# Designing a minibinder against a GDYXXLXY domain-containing protein

The target was a GDYXXLXY domain-containing protein from Paenochrobactrum, possibly just one domain of it. The site combined a largely nonpolar helical stretch near the N-terminus with more polar strands and loops nearby.

Target sequence: MKMSAKYLYGAAVVTALLQTGVLFAGIEKRAQILRYGQDIVVQTSRVDPRDLMRGDYVILGYDFSEFAQSAVKDATDDYSGDVYVAVKKGDDGLWHMSRASIKPFDDLSADEVQIKGETVYPIWLQSGGNVRLRFGVERYYVPEGEGLAIEGELSENNITAILAVSKEGIAQIKALQNKGAKMYQEPLY

The starting binder had 65 residues, forming two helices joined by a loop: SEELEILRFLLKIMKENEEKLKKFEKRQFPEPSSSEEKKEKKFYEELLKISEFVIKRVEEYLEEN

Predicted complex (target, then binder):
Amino acid sequence: MKMSAKYLYGAAVVTALLQTGVLFAGIEKRAQILRYGQDIVVQTSRVDPRDLMRGDYVILGYDFSEFAQSAVKDATDDYSGDVYVAVKKGDDGLWHMSRASIKPFDDLSADEVQIKGETVYPIWLQSGGNVRLRFGVERYYVPEGEGLAIEGELSENNITAILAVSKEGIAQIKALQNKGAKMYQEPLY
Amino acid sequence: SEELEILRFLLKIMKENEEKLKKFEKRQFPEPSSSEEKKEKKFYEELLKISEFVIKRVEEYLEEN
Repeated sequence: MKMSAKYLYGAAVVTALLQTGVLFAGIEKRAQILRYGQDIVVQTSRVDPRDLMRGDYVILGYDFSEFAQSAVKDATDDYSGDVYVAVKKGDDGLWHMSRASIKPFDDLSADEVQIKGETVYPIWLQSGGNVRLRFGVERYYVPEGEGLAIEGELSENNITAILAVSKEGIAQIKALQNKGAKMYQEPLY
Repeated sequence: SEELEILRFLLKIMKENEEKLKKFEKRQFPEPSSSEEKKEKKFYEELLKISEFVIKRVEEYLEEN
């Protein structure tokens, strides 16, 4: 069925405006975190090889992604949901986990930043094991063919990440560094 | 005609925006983990489907005229 030229013009204009609006909103949301968030620098590590699957991104491990369940304040058995992790800048210039809770912290010190994570599986207090969290900064896309070299540097603990963290605890990867030198910078665009 | 040139301009914009939307979706939602992320990813996918439909109709019209 052939559309009238007027309806086709209208559809094209509406589509272009909608595409533009959605792009702008998404880019601006991310850009606000990158511009106005608190920057932290964190050590990354290679994730267990059984979890590796892709050649066009790397999987970044963090020390605050897995730790003892007993460290999660106010955790209850069978809990699934948000877990907030407070990190502090150490003498090495890297930020490390200090404490965790299922509720946002209302008593953060000036040298603490909280990051909002989500449980990968429910907390089972009886197991005595670890909690595992995701923060949305576990995957980083790299040019094709560069993944293996980066994973080698990850295994040697040479990769750190600069994360921008919003007041709400939402993190974005701002840059990756190899031995302190930036190797990838996230565009706002 | 001028109407056809405007439509060619809109087609260019829609195609460029579609490419940007695909890159943004892949980067932001490679494997969504929450119901909110899954809804957001689905929204982008539906917008891409609508975009491809309109682009195809504009291309067909331009080939006929």

All structures here, and every gain, loss or tie in binding, were computed rather than measured. Each variant was built on the working design, the best so far, and compared with it.

## 1. M14I, K26Y, S33N

This variant was predicted to engage the target about as strongly as the working design, which was retained. In the first helix, I14 preserved methionine's packing against target A12, T15, A16 and Q19. Y26 replaced a salt bridge to target D56 with hydrogen bonds to D56 and R54, while N33 held target R134 through a backbone hydrogen bond.

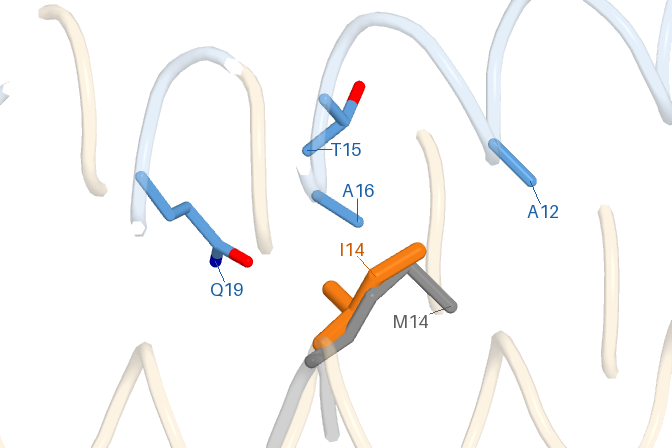
M14I beside target A12, T15, A16 and Q19, with the old side chain gray, the new one orange and target residues blue. In every panel, a dashed line is a polar contact in that particular model; the text goes by what most predictions agree on, which may be fewer bonds.

## 2. L7I, M14K, V54I

Predicted binding with these changes worsened sharply, and they were dropped. The original residues had lain against the target helix, including Y9, A11 and A12, but the variant could not be placed reliably. Burying lysine's charge there was a plausible cause, though not an isolated one.

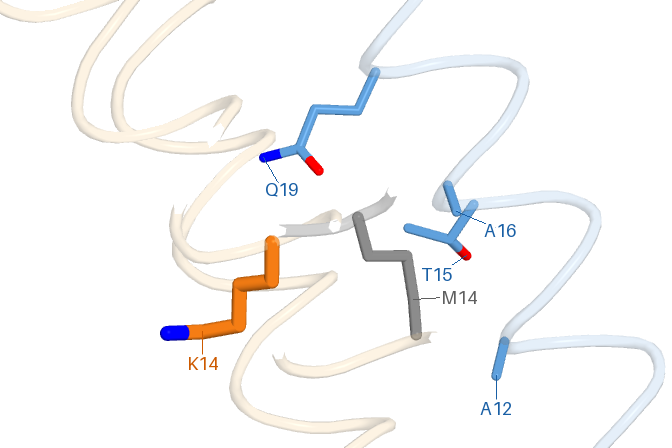
M14K with target A12, T15, A16 and Q19.

## 3. L7K, M14Q, E18R

Grafting these changes onto the working design greatly loosened its predicted grip, so they were discarded. Again no trustworthy binding arrangement emerged. E18 had only grazed target Q19, so the likelier cost lay in making L7 and M14 polar where they had covered the target helix.

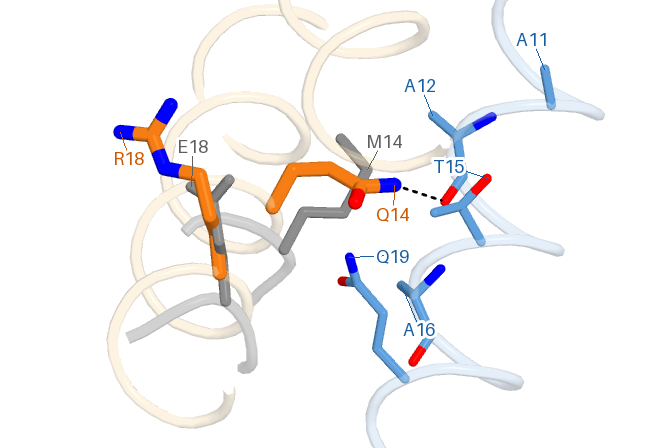
M14Q and E18R with target A11, A12, T15, A16 and Q19.

## 4. M14H, E40I, V58I

These changes yielded a binder predicted to grip less firmly, and were not kept. H14 hydrogen-bonded to the backbone of target A12 but lost methionine's contacts with Q19, perhaps because a rigid polar ring fitted poorly. In the second helix, I40 made no lasting contact and I58 still rested on target L8.

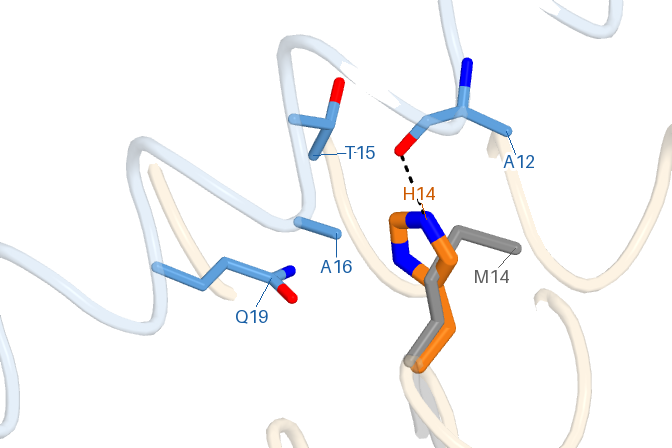
M14H with target A12, T15, A16 and Q19.

## 5. I13L, M14T, V58I

These changes did not appreciably alter predicted affinity, and the working design stood. The small T14 gave up methionine's packing but kept the backbone hydrogen bond to target Q19. L13 settled against target A16, possibly compensating, and I58 remained on target L8.

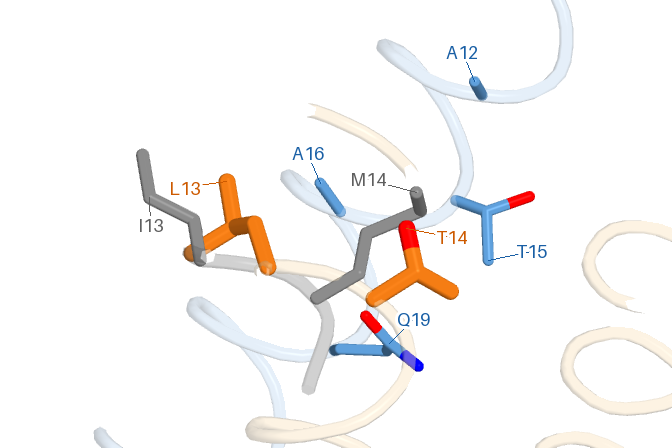
M14T and I13L with target A12, T15, A16 and Q19.

## 6. E3R, L4K, S33A

This set hardly moved predicted binding and was left behind. Positions 3 and 4 contributed little before or after. A33 replaced serine's contacts with a backbone hydrogen bond to target R134, suggesting that the hydroxyl was dispensable.

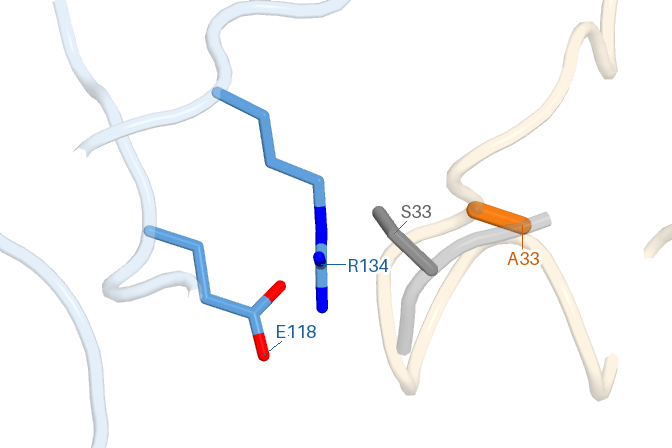
S33A with target E118 and R134.

## 7. K20L, K26L, E31D

The variant was expected to engage the target about as strongly as the working design, and did not replace it. L20 stayed on target L23, but L26 lost the salt bridge to target D56. The shorter D31 paired with target R139 and no longer with R54. A new bridge from binder E40 to target K29 may have offset these losses.

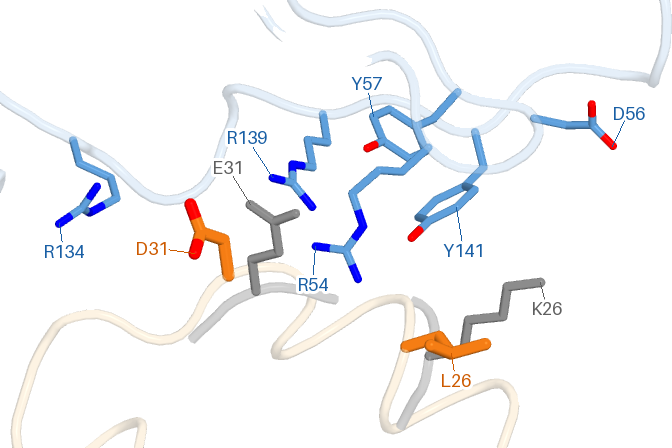
E31D and K26L with target R54, D56, Y57, R134, R139 and Y141.

## 8. E3A, Q28H, S34T

Predicted binding improved, and this variant became the working design. All three positions had only brushed the target. Now A3 lay against target Y9 with a backbone hydrogen bond, H28 packed and hydrogen-bonded with target R30, and T34, with its extra methyl group, rested on target E118 and R134. Binder S35 also gained hydrogen bonds to target E118. The credit could not be divided among the changes.

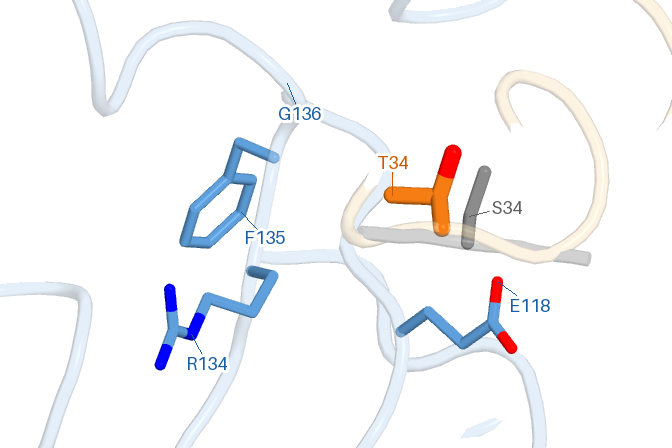
S34T with target E118, R134, F135 and G136, the old binder laid onto the new pose.

## 9. E31P

Grafting E31P onto the working design left its predicted grip essentially unchanged, and glutamate was retained. Proline exchanged salt bridges to target R54 and R139 for a backbone hydrogen bond to R139. This loop position apparently did not require a charge.

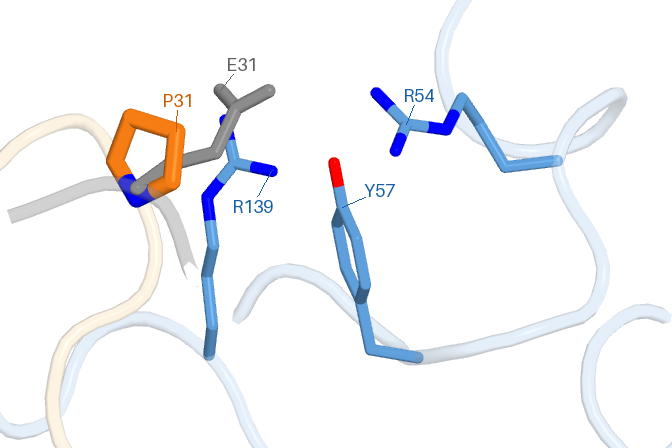
E31P with target R54, Y57 and R139.

## 10. E37Q

E37Q yielded a binder predicted to grip more firmly, and was carried forward. Near the start of the second helix, glutamate had scarcely reached target G136, whereas glutamine hydrogen-bonded to its backbone. An amide can donate a hydrogen bond, unlike a carboxylate, which probably helped. Binder S33 and T34 also gained contacts with that target loop.

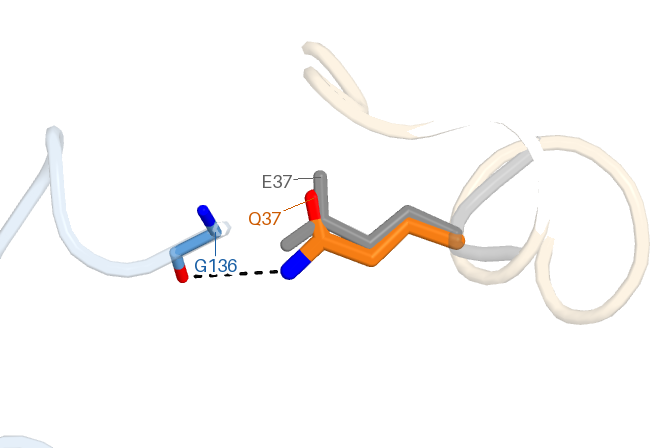
E37Q with target G136.

## 11. E2M, P30G, R57Q

These changes increased predicted affinity and entered the working design together. Q57 hydrogen-bonded to the backbone of target M1, which arginine had only skimmed. G30 surrendered proline's packing on target Y57, but binder E31 took it up, perhaps helped by a more flexible loop. Position 2 remained out of steady contact.

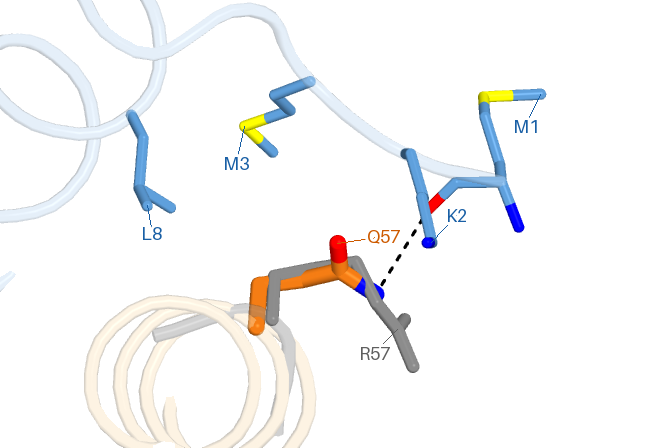
R57Q with target M1, K2, M3 and L8.

## 12. E46D, I50L, Y61E

This combination made little difference to predicted binding and was not adopted. E61 lost tyrosine's contact with target A5 but stayed against L8, suggesting that the ring was not essential. D46 made no lasting contact, and L50 just reached target L18.

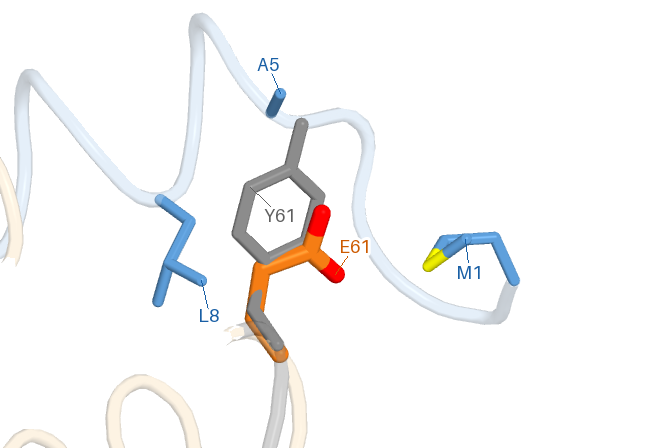
Y61E with target M1, A5 and L8.

## 13. S33E, I50L, Y61E

This variant was predicted to engage the target about as strongly as the working design, which stayed in place. E33 formed salt bridges with target R134 and R139, but sat near the negative E138, to which serine had hydrogen-bonded. Attraction and repulsion may have cancelled. L50 and E61 behaved much as before.

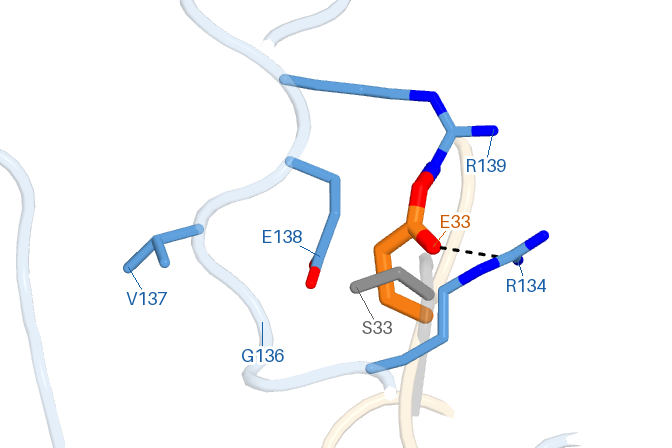
S33E with target R134, G136, V137, E138 and R139.

## 14. L10H, F24Y, Q37A

Predicted binding worsened, and the changes were set aside. H10 kept target V13 but lost A12. Y24 gained a hydrogen bond to the backbone of target G26 while losing phenylalanine's packing on L23 and I27. A37 could no longer reach target G136. Any of these losses could have mattered.

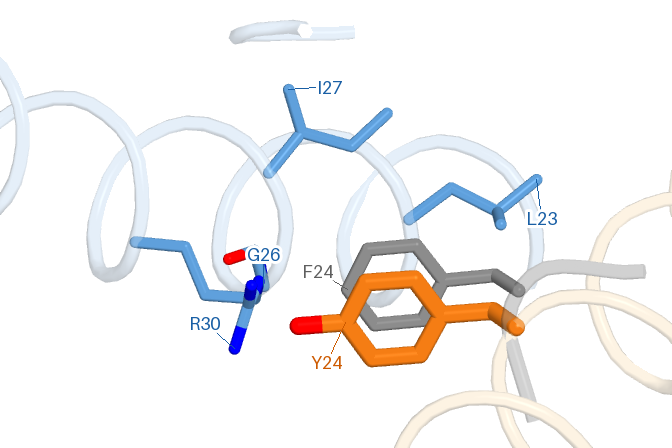
F24Y with target L23, G26, I27 and R30.

## 15. G30D, S51N, V54I

Grafting these changes onto the working design loosened its predicted grip, so they were dropped. N51 lay against target Q19 without serine's hydrogen bond, a possible cause. D30 gained a hydrogen bond to target Y141, but binder E31 left target Y57. I54 packed against target A11 as valine had.

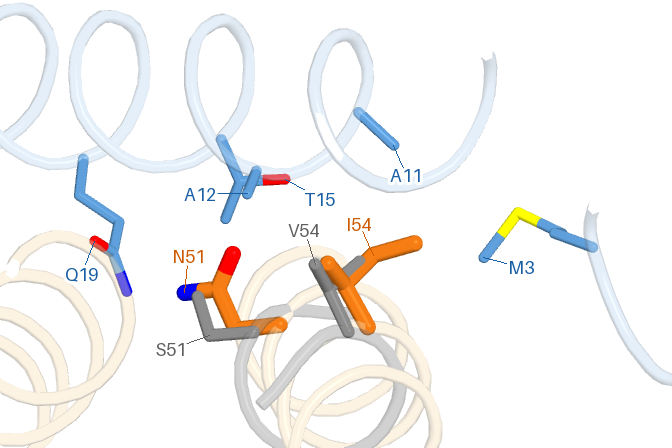
V54I and S51N with target M3, A11, A12, T15 and Q19.

## 16. L10Q, H28E, K38Q

These changes yielded a binder predicted to grip less firmly, and were discarded. Q10 kept target A12 but lost V13. E28 exchanged a hydrogen bond for a salt bridge with target R30, and Q38 removed a positive charge near target R134. Since both of those looked favorable, suspicion fell on the lost leucine.

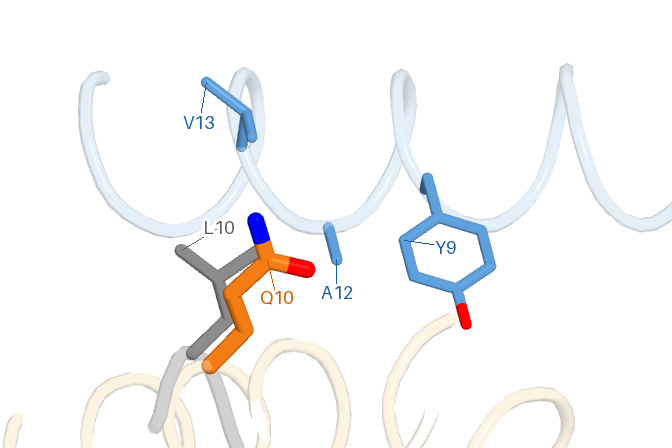
L10Q with target Y9, A12 and V13.

## 17. I50L

On its own, I50L left predicted affinity about the same, and isoleucine was retained. Isoleucine had no stable contact and leucine only grazed target L18, so the position seemed peripheral.

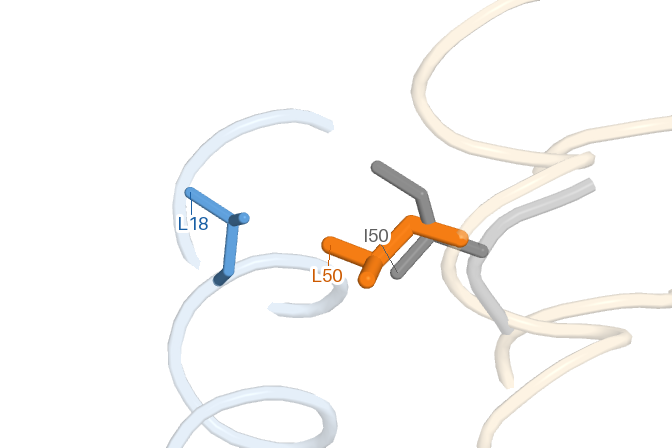
I50L with target L18.

## 18. R27F

R27F impaired predicted binding and was not kept. Near the end of the first helix, phenylalanine preserved arginine's packing on target Y141 but could not form its salt bridge to target E186. That loss probably mattered, although binder A3 and F24 also shed packing.

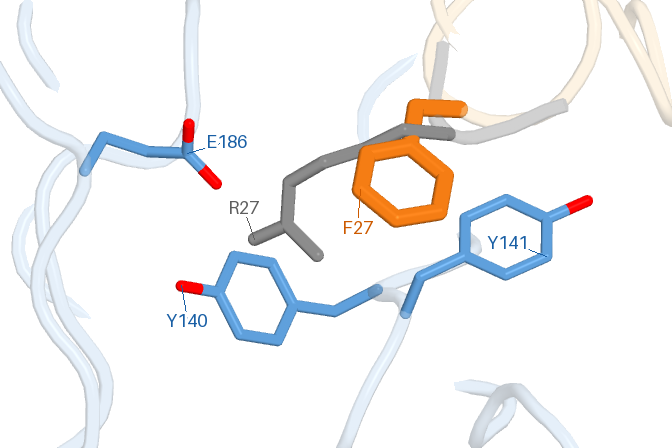
R27F with target Y140, Y141 and E186.

## The final design

Variant 11 was the best overall, carrying E2M, E3A, Q28H, P30G, S34T, E37Q and R57Q. It was predicted to bind far better than the start, with a confidently modelled interface.

Final sequence: SMALEILRFLLKIMKENEEKLKKFEKRHFGEPSTSEQKKEKKFYEELLKISEFVIKQVEEYLEEN

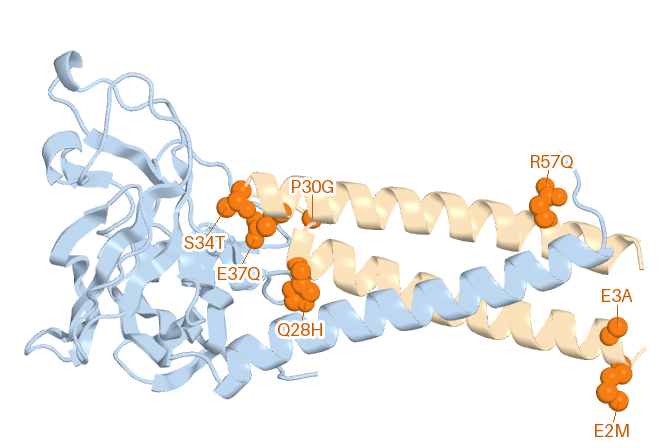
The whole final complex, with the target pale blue, the binder pale orange and side chains that differ from the start as orange spheres.

## What the target wanted

The predictions favored nonpolar coverage of the target's N-terminal helix by binder L7, L10, M14, L21 and F24. Binder F43, Y44, L47, V54 and V58 added packing from the second helix, while N17 and S51 hydrogen-bonded to target T20 and Q19. Position 14 accepted isoleucine or threonine, but variants with lysine, glutamine or histidine there fared worse, as did those with polar residues at 7 or 10. All carried other changes, so these preferences were inferences.

Around that core, the clearest predicted preferences came from single changes: a neutral hydrogen-bond donor at 37 for the backbone of target G136, and arginine at 27, beside target Y141 and E186. Binder A3, H28, G30, T34 and Q57 were favored within groups, while positions 26, 31, 33, 50 and 61 tolerated substitution. The predictions argued for avoiding long or bulky polar side chains over the target helix's nonpolar face, and for keeping the positive charge at 27.